The starting design is a 63-residue, three-helix minibinder that lies against a largely helical face of its target, the putative pre-16S rRNA nuclease of Wolbachia pipientis wMel.

Target sequence: MLHRNPDEFLKSIPKDKRIMCLDMGEKQIGIAFSDKTQLIATAHSIYHRKNMSKDLGYLHRIFKENESGSMVIGLPLKMDEQETKWCKTIIQFANKIIKKYKVNIYLQDESFSTSIATHTLKITGISITKSKKIDDKISACIILQRTLDKINTIK

Starting design: GREEAEEFVRRAVLALRIMRKNGAPAADITEAYFLALGEFQSQFDDEEVEKTFRDEYYAILRQ

Predicted starting complex, target first:
Amino acid sequence: MLHRNPDEFLKSIPKDKRIMCLDMGEKQIGIAFSDKTQLIATAHSIYHRKNMSKDLGYLHRIFKENESGSMVIGLPLKMDEQETKWCKTIIQFANKIIKKYKVNIYLQDESFSTSIATHTLKITGISITKSKKIDDKISACIILQRTLDKINTIK
Amino acid sequence: GREEAEEFVRRAVLALRIMRKNGAPAADITEAYFLALGEFQSQFDDEEVEKTFRDEYYAILRQ
């Protein structure tokens, strides 16, 4: 089932299983996993896309290999409550996973708030000196951690 | 050098601990960690100090 409500997603999550997160790109997918306690997200890898069939098969294989029971997929930062063409593509991809593998998926709105992070680092003497491209697996990790924060606050 | 890398990590870890003490969501702490790690890697090449930073980060998240 596809979830936009964190309460519904929480009820669907198997205990003692990891949550797998995808940061969807046109050419590559960033991948992260939670621990089995579903408290901490860890960046895992970047998968270079081939075609729909191979992509779905690969993602399901590592989902099972990492003992995952549910999934999170990020929606782009530009979303202002209207669906974009890319968001529709992501939703269609999620629906293909659900149809084929019966995995519950939460769609997490992507946003990266750096103001508190960069401000606190600066106070302690760490200046972020250049804009860095965020690695897709790191993006997946941050997306997943945001979802984990939401569901663990409900409990 | 090693001493400068260790000082960088002490300051970065202090920032993460301040964020935790102030109730920042874990996702904000995670973001701060990766920003600081990227800056560390741009200035230093010290796998032992980097591992210490990673260990401290996970310790903070587990609290």

The binder's first helix runs along the target from Ile116 to Ile126. Its second helix covers target Ala117, Leu121, Ile138 and Ile142, with hydrogen bonds to Asp149 at one end and Thr129 toward the other. The third helix rests on a target loop at Ile40.

All structures, and the effect of every replacement, come from a model's predictions rather than from measurements. Each trial alters the best design so far, called the template, and is compared with it.

## Trial 1: Glu39Thr

Binder Glu39 hydrogen-bonds to target Thr129, including its backbone. What happens with the shorter threonine?

Result: Predicted affinity is about the same, and the template stays. Thr39 only brushes the target loop, while binder Tyr58 gains contact with target Thr42. The lost hydrogen bonds seem to be worth little, perhaps because water can replace them.

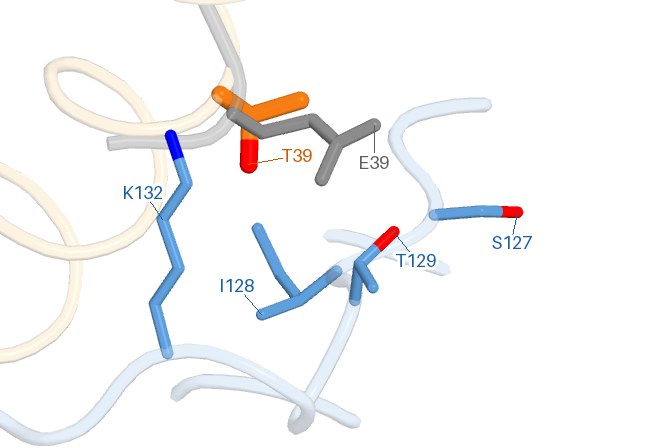
Glu39Thr beside target Ser127, Ile128 and Thr129, with the old side chain gray, the new one orange and target residues blue. Each close-up shows one of several predicted models, with close polar atoms joined by dashes; only those that persist from model to model count as bonds in the text.

## Trial 2: Gly38Tyr

Gly38, in the binder's second helix, just grazes target Lys132. What does a large tyrosine ring do here?

Result: The design is about as likely to bind, by the model, and is not kept. Tyr38 reaches target Ile134, but binder Glu39 loses its bond to the Thr129 backbone, a possible trade-off.

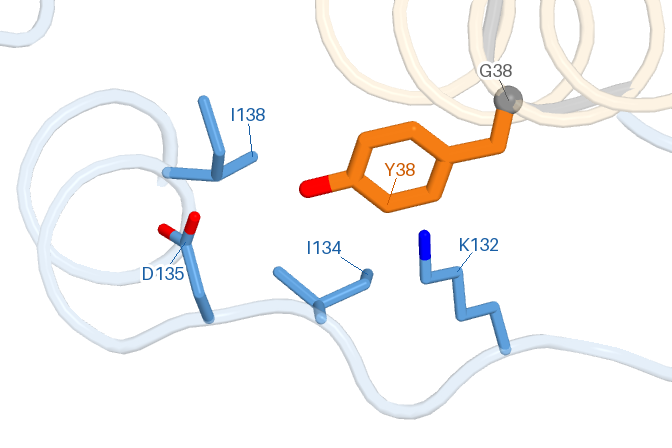
Gly38Tyr with target Lys132, Ile134, Asp135 and Ile138.

## Trial 3: Ala26Ile

Binder Ala26 sits against target Gln145 and makes a backbone hydrogen bond to Asp149. How does isoleucine compare?

Result: Predicted binding hardly moves, so alanine stays. Ile26 keeps both interactions, and small gains and losses elsewhere appear to balance.

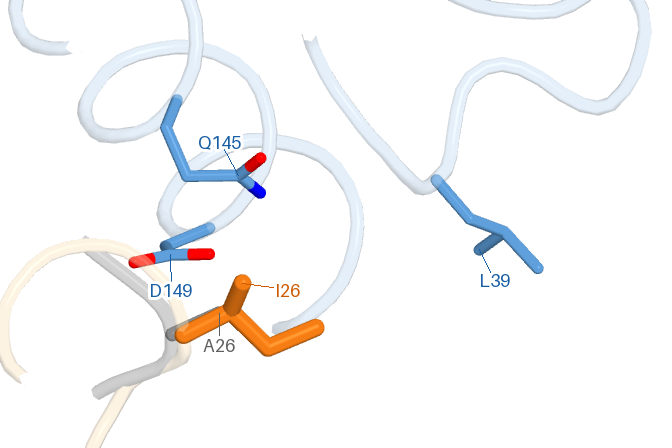
Ala26Ile with target Leu39, Gln145 and Asp149.

## Trial 4: Met19Asn

Binder Met19 lies across target Ile116, Ala117 and Thr120. Can a polar asparagine take its place?

Result: This design is expected to be a weaker binder and is dropped. Asn19 hydrogen-bonds to Thr120 but leaves Ile116 and Ala117, and binder Arg11 loses its hold on target Thr124 and Ile126. The new bond probably cannot repay the loss of nonpolar coverage.

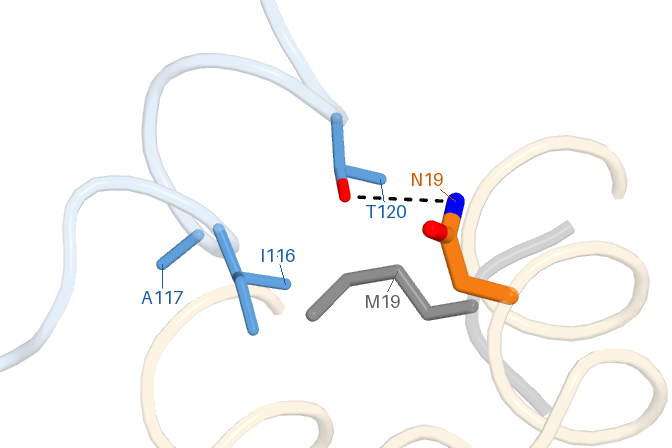
Met19Asn with target Ile116, Ala117 and Thr120.

## Trial 5: Ile18Thr

Binder Ile18 leans on target Thr120. Does shrinking it to threonine matter?

Result: Predicted affinity is little changed, and the template stands. Thr18 has no lasting target contact. New polar links may compensate: binder Asp28 forms a salt bridge with target Arg146, and binder Glu31 hydrogen-bonds to target Ser113 and Thr114.

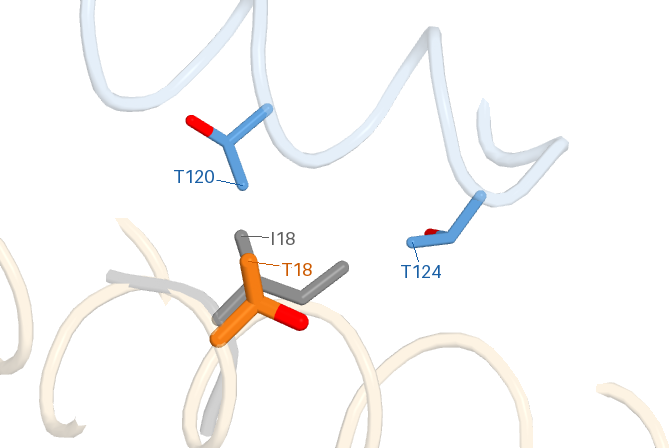
Ile18Thr with target Thr120 and Thr124.

## Trial 6: Pro25Lys

Pro25, in the loop before the binder's second helix, lightly touches target Asp149. What does a positively charged lysine do near this acid?

Result: It makes no clear difference to predicted binding and is not adopted. Lys25 also only skims Asp149, forming no salt bridge.

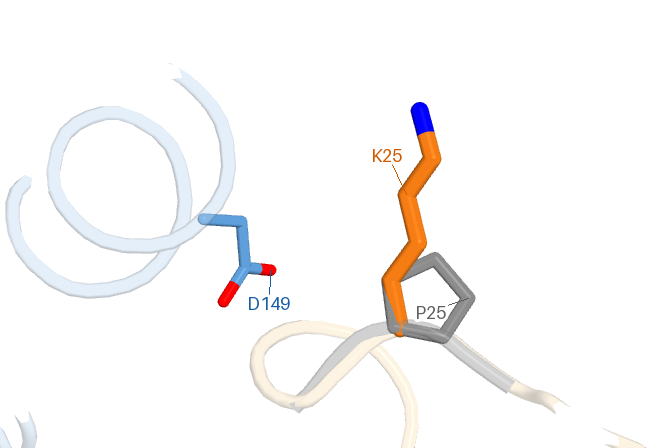
Pro25Lys near target Asp149.

## Trial 7: Gly1Ser + Ser42Glu

Neither Gly1 nor Ser42 of the binder has a stable target contact. What comes of changing them to serine and glutamate?

Result: The pair is about neutral for predicted affinity, so the template is unchanged. Ser1 stays out of the interface. Glu42 forms a salt bridge with target Lys132, while binder Glu39 loses its bond to the Thr129 backbone. A charge pair at the rim may add little because it competes with water.

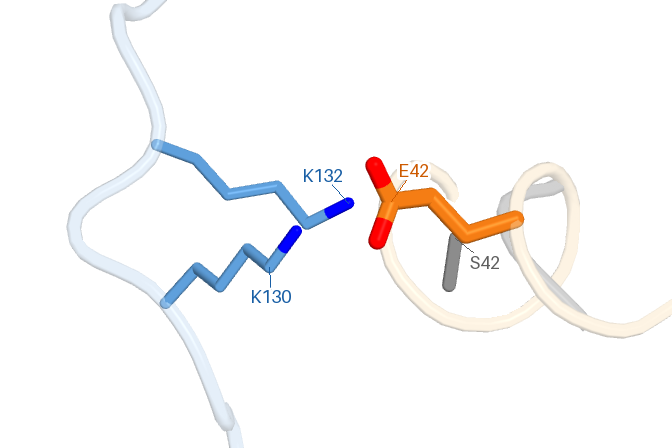
Ser42Glu with target Lys130 and Lys132.

## Trial 8: Ala24Gln

Ala24 sits in a binder loop with no consistent reach to the target. How does the longer glutamine fare?

Result: Predicted affinity increases, and this design becomes the template. Gln24 settles against target Ile116, suggesting that its extra length extends the interface over a nonpolar side chain.

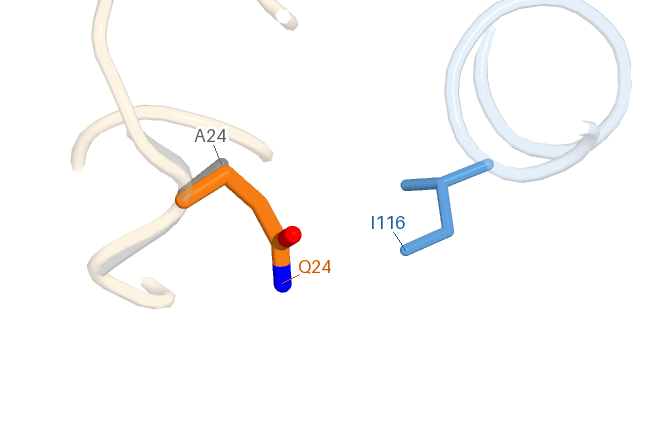
Ala24Gln beside target Ile116.

## Trial 9: Glu39Ile

In the new template, binder Glu39 touches target Ile128 as well as hydrogen-bonding to Thr129. Does a nonpolar isoleucine suit this spot?

Result: It is probably a poorer predicted binder, and glutamate stays. Ile39 keeps the Ile128 contact without the hydrogen bonds. Threonine gave those up at no clear cost, so the difficulty may be a wholly nonpolar group beside a partly polar loop.

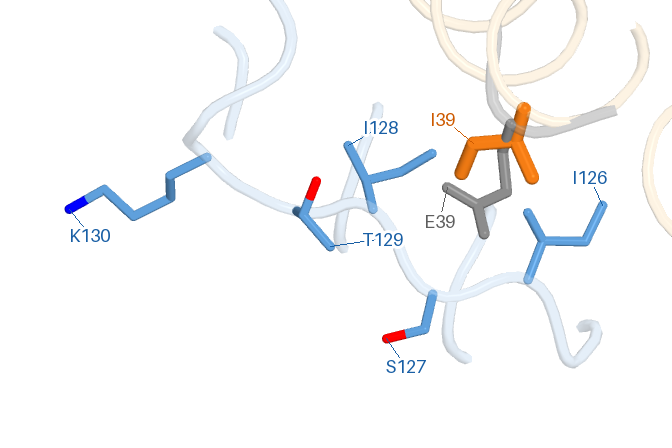
Glu39Ile along the target loop from Ile126 to Lys130.

## Trial 10: Phe8Trp

Binder Phe8 rests on target Ile126. What is the effect of tryptophan's larger ring system?

Result: The replacement is predicted to weaken binding and is discarded. Trp8 still meets Ile126, and contacts are even added elsewhere, so the contacts do not explain the decline.

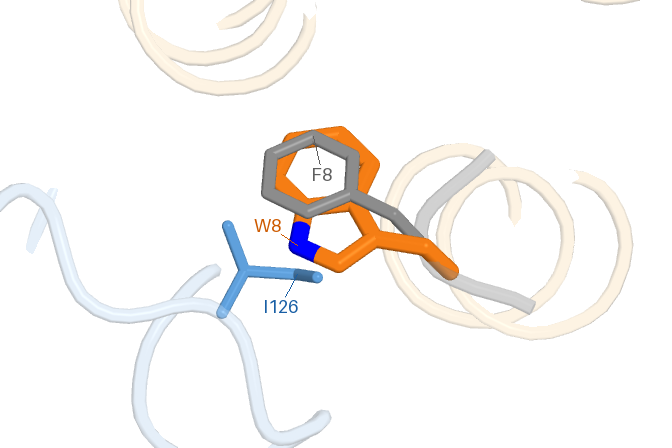
Phe8Trp against target Ile126.

## Trial 11: Phe8Met

What if binder Phe8 instead yields its place on target Ile126 to flexible methionine?

Result: Expected binding is about level, and phenylalanine remains. Met8 holds the Ile126 contact, while binder Glu31 gains polar links to target Thr114 and Arg146. An aromatic ring appears unnecessary here, and tryptophan may simply have been too bulky.

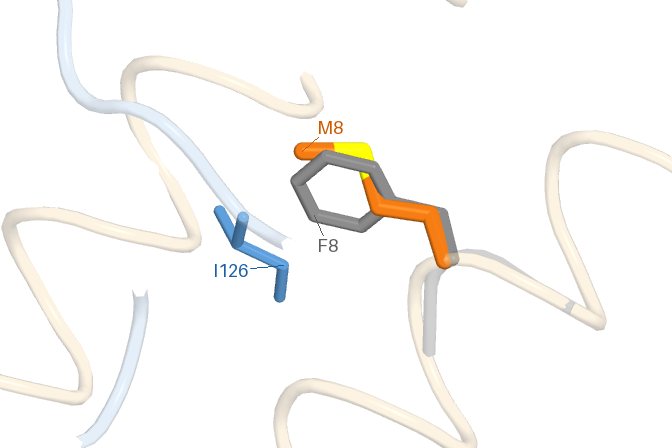
Phe8Met against target Ile126.

## Trial 12: Ala15Lys + Ala32Trp

Binder Ala15 nestles among target Thr120, Leu121 and Thr124, and binder Ala32 faces target Ala117 and Leu121. What happens when they grow into lysine and tryptophan?

Result: Predicted affinity decreases sharply, and both alanines stay. Trp32 keeps its partners, but Lys15 loses Leu121, and binder Arg11 and Leu14 come away from target Thr124. The added bulk likely props the helices apart, though neither replacement can be blamed alone.

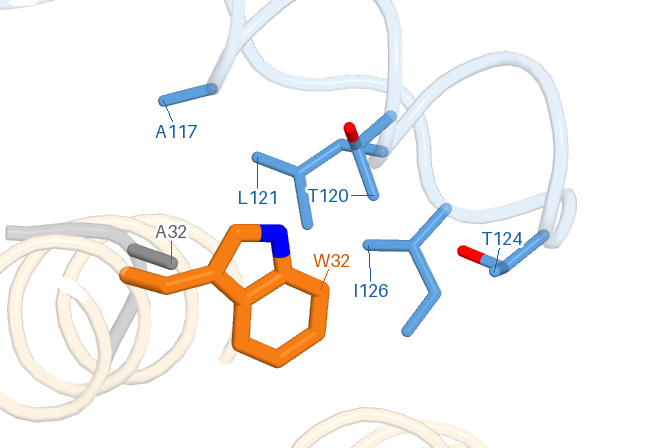
Ala32Trp with target Ala117, Thr120, Leu121 and Thr124.

## Trial 13: Ala15His + Ile18Asp

Binder Ala15 and Ile18 share target Thr120, with Ala15 also meeting Leu121 and Thr124. How do histidine and aspartate do in their places?

Result: The design is less likely to bind, by the model, and is set aside. The binder shifts on the target: His15 meets Ile123, Asp18 has no stable partner, and binder Phe8 and Arg11 lose contacts with target Ile126 and Thr124, respectively. Crowding at position 15 is again plausible, but the new charge could also contribute.

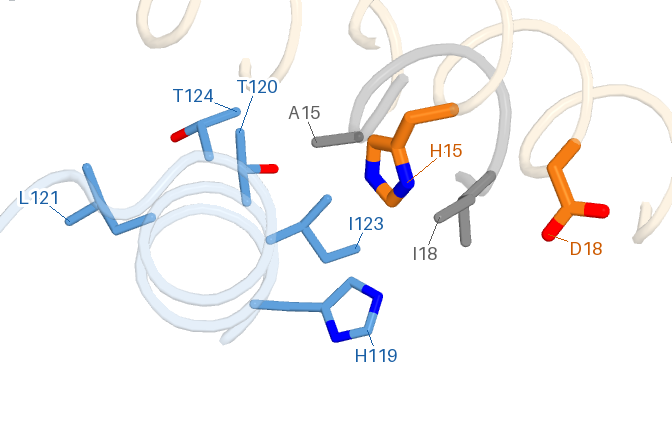
Ala15His + Ile18Asp with target Thr120, Leu121, Ile123 and Thr124.

## Trial 14: Ala26Leu

Binder Ala26 still touches target Gln145 and bonds through its backbone to Asp149. What does leucine do here?

Result: This is a better predicted binder and becomes the template, with Gln24 carried along. Leu26 has the same partners as alanine, so the contacts alone do not account for the gain. Since isoleucine was neutral earlier, shape may matter: leucine branches farther from the backbone and generally suits a helix better.

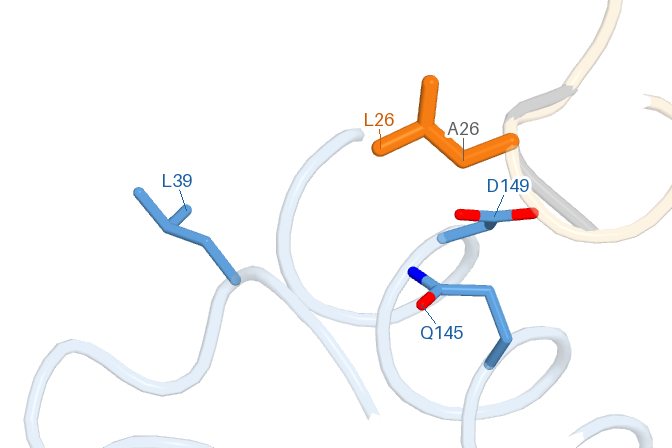
Ala26Leu with target Leu39, Gln145 and Asp149.

## Trial 15: Glu39Ser + Arg62Leu

Binder Glu39 hydrogen-bonds to target Thr129, while Arg62, in the third helix, lies on target Ile40. What follows from making them serine and leucine?

Result: Predicted affinity holds roughly steady, and neither is kept. Ser39 only grazes target Ser127 and Ile128, and Leu62 takes over the Ile40 contact. The Thr129 bonds again look dispensable when a small polar residue takes the position.

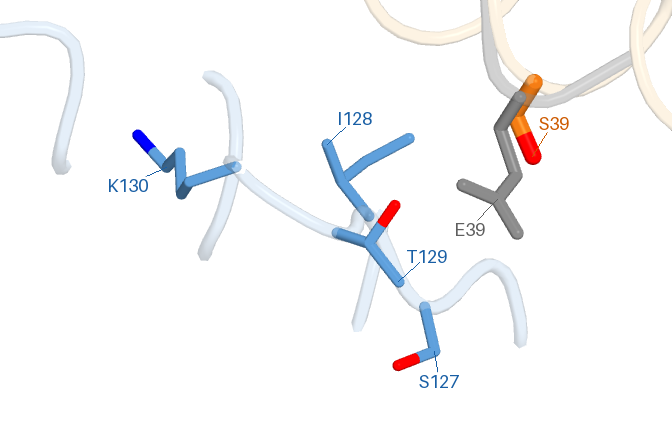
Glu39Ser with target Ser127, Ile128, Thr129 and Lys130.

## Trial 16: Glu31Val + Ser42Asp

Binder Glu31 touches target Ser113 and Ile142 and hydrogen-bonds to the Thr114 backbone, while binder Ser42 has no regular partner. What do valine and aspartate bring?

Result: The pair is predicted to strengthen binding greatly, and both enter the template. Val31 fits among target Phe112, Thr114, Ala117 and Ile142, and binder Leu35 gains contact with Thr114. Asp42 merely brushes target Lys132. Trading a charge for a compact nonpolar group in a largely hydrophobic pocket is a plausible explanation, although valine is not tested alone.

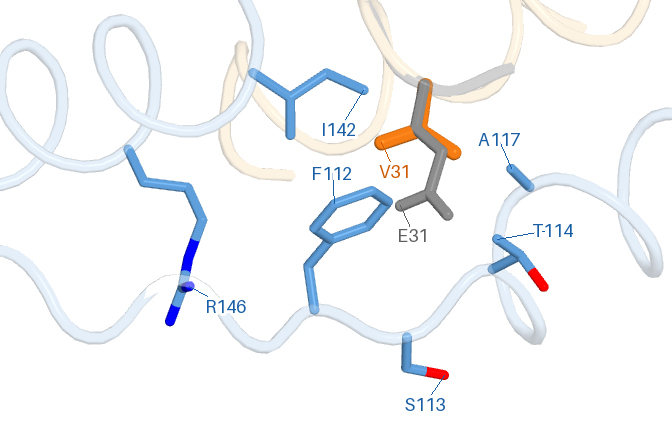
Glu31Val among target Phe112, Thr114, Ala117 and Ile142.

## Trial 17: Gln24Asp

In this template, binder Gln24 makes only glancing contact with target Ile116. Does a shorter, charged aspartate change things?

Result: The design is a comparable predicted binder, so glutamine stays. Asp24 likewise skims Ile116, and new polar links elsewhere, including a salt bridge from binder Asp42 to target Lys130, bring no evident benefit. Glutamine's reach may matter less by this stage.

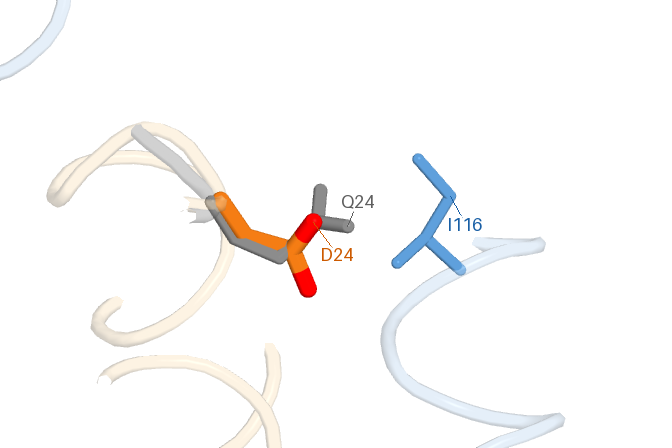
Gln24Asp beside target Ile116.

## Trial 18: Arg62Tyr

Binder Arg62 lies against target Ile40. How does tyrosine, with its ring and hydroxyl, compare?

Result: Predicted binding is much the same, and the template is retained. Tyr62 keeps the Ile40 contact and adds a hydrogen bond to target Asp35. Arginine, leucine and tyrosine all cover Ile40, which may be all this position needs.

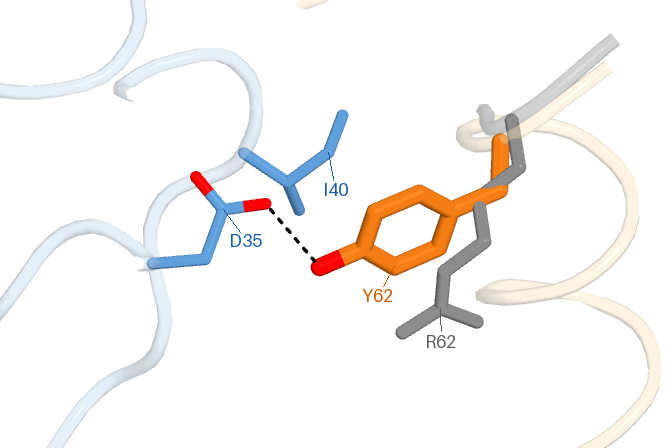
Arg62Tyr with target Asp35 and Ile40.

## The final design

The best design is the template from trial 16: GREEAEEFVRRAVLALRIMRKNGQPLADITVAYFLALGEFQDQFDDEEVEKTFRDEYYAILRQ

It carries Ala24Gln + Ala26Leu + Glu31Val + Ser42Asp. It is expected to be a far stronger binder than the starting design, and its interface is predicted with confidence.

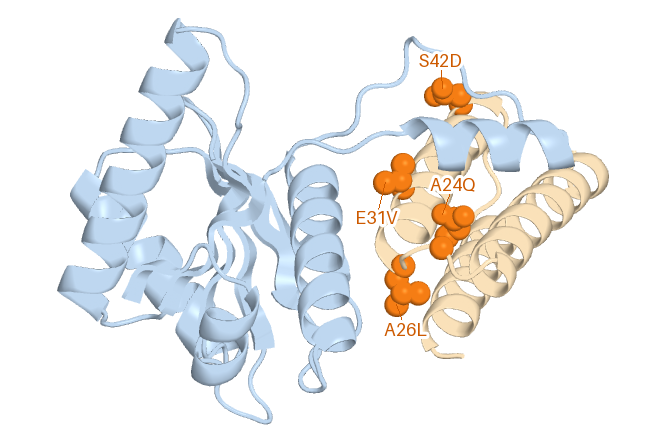
The final complex, with the target pale blue, the binder pale orange and the side chains that differ from the start as orange spheres.

## What this target wants

The predictions favor a close-fitting, mostly nonpolar interface. At its center, small binder residues Ala15 and Ala32 sit against target Leu121, and compact Val31 occupies the pocket by target Phe112 and Ile142. Larger nonpolar binder side chains surround them: Phe8 or methionine on target Ile126, Met19 on Ile116 and Thr120, Phe34 on Ile138, and Leu35 on Thr114 and Ile128.

Backbone hydrogen bonds tie binder Arg11 to target Thr124, and binder positions 26 and 27 to target Asp149, with leucine preferred at 26. Binder Tyr58, Leu61 and the tolerant position 62 cover target Ile40. At the rim, the model accepts polar residues at binder positions 24, 39 and 42, but extra hydrogen bonds and salt bridges there earn little.

The predictions argue against asparagine at 19, tryptophan at 8 and probably isoleucine at 39. They also disfavor bulk at the central alanines, although that evidence comes only from paired replacements.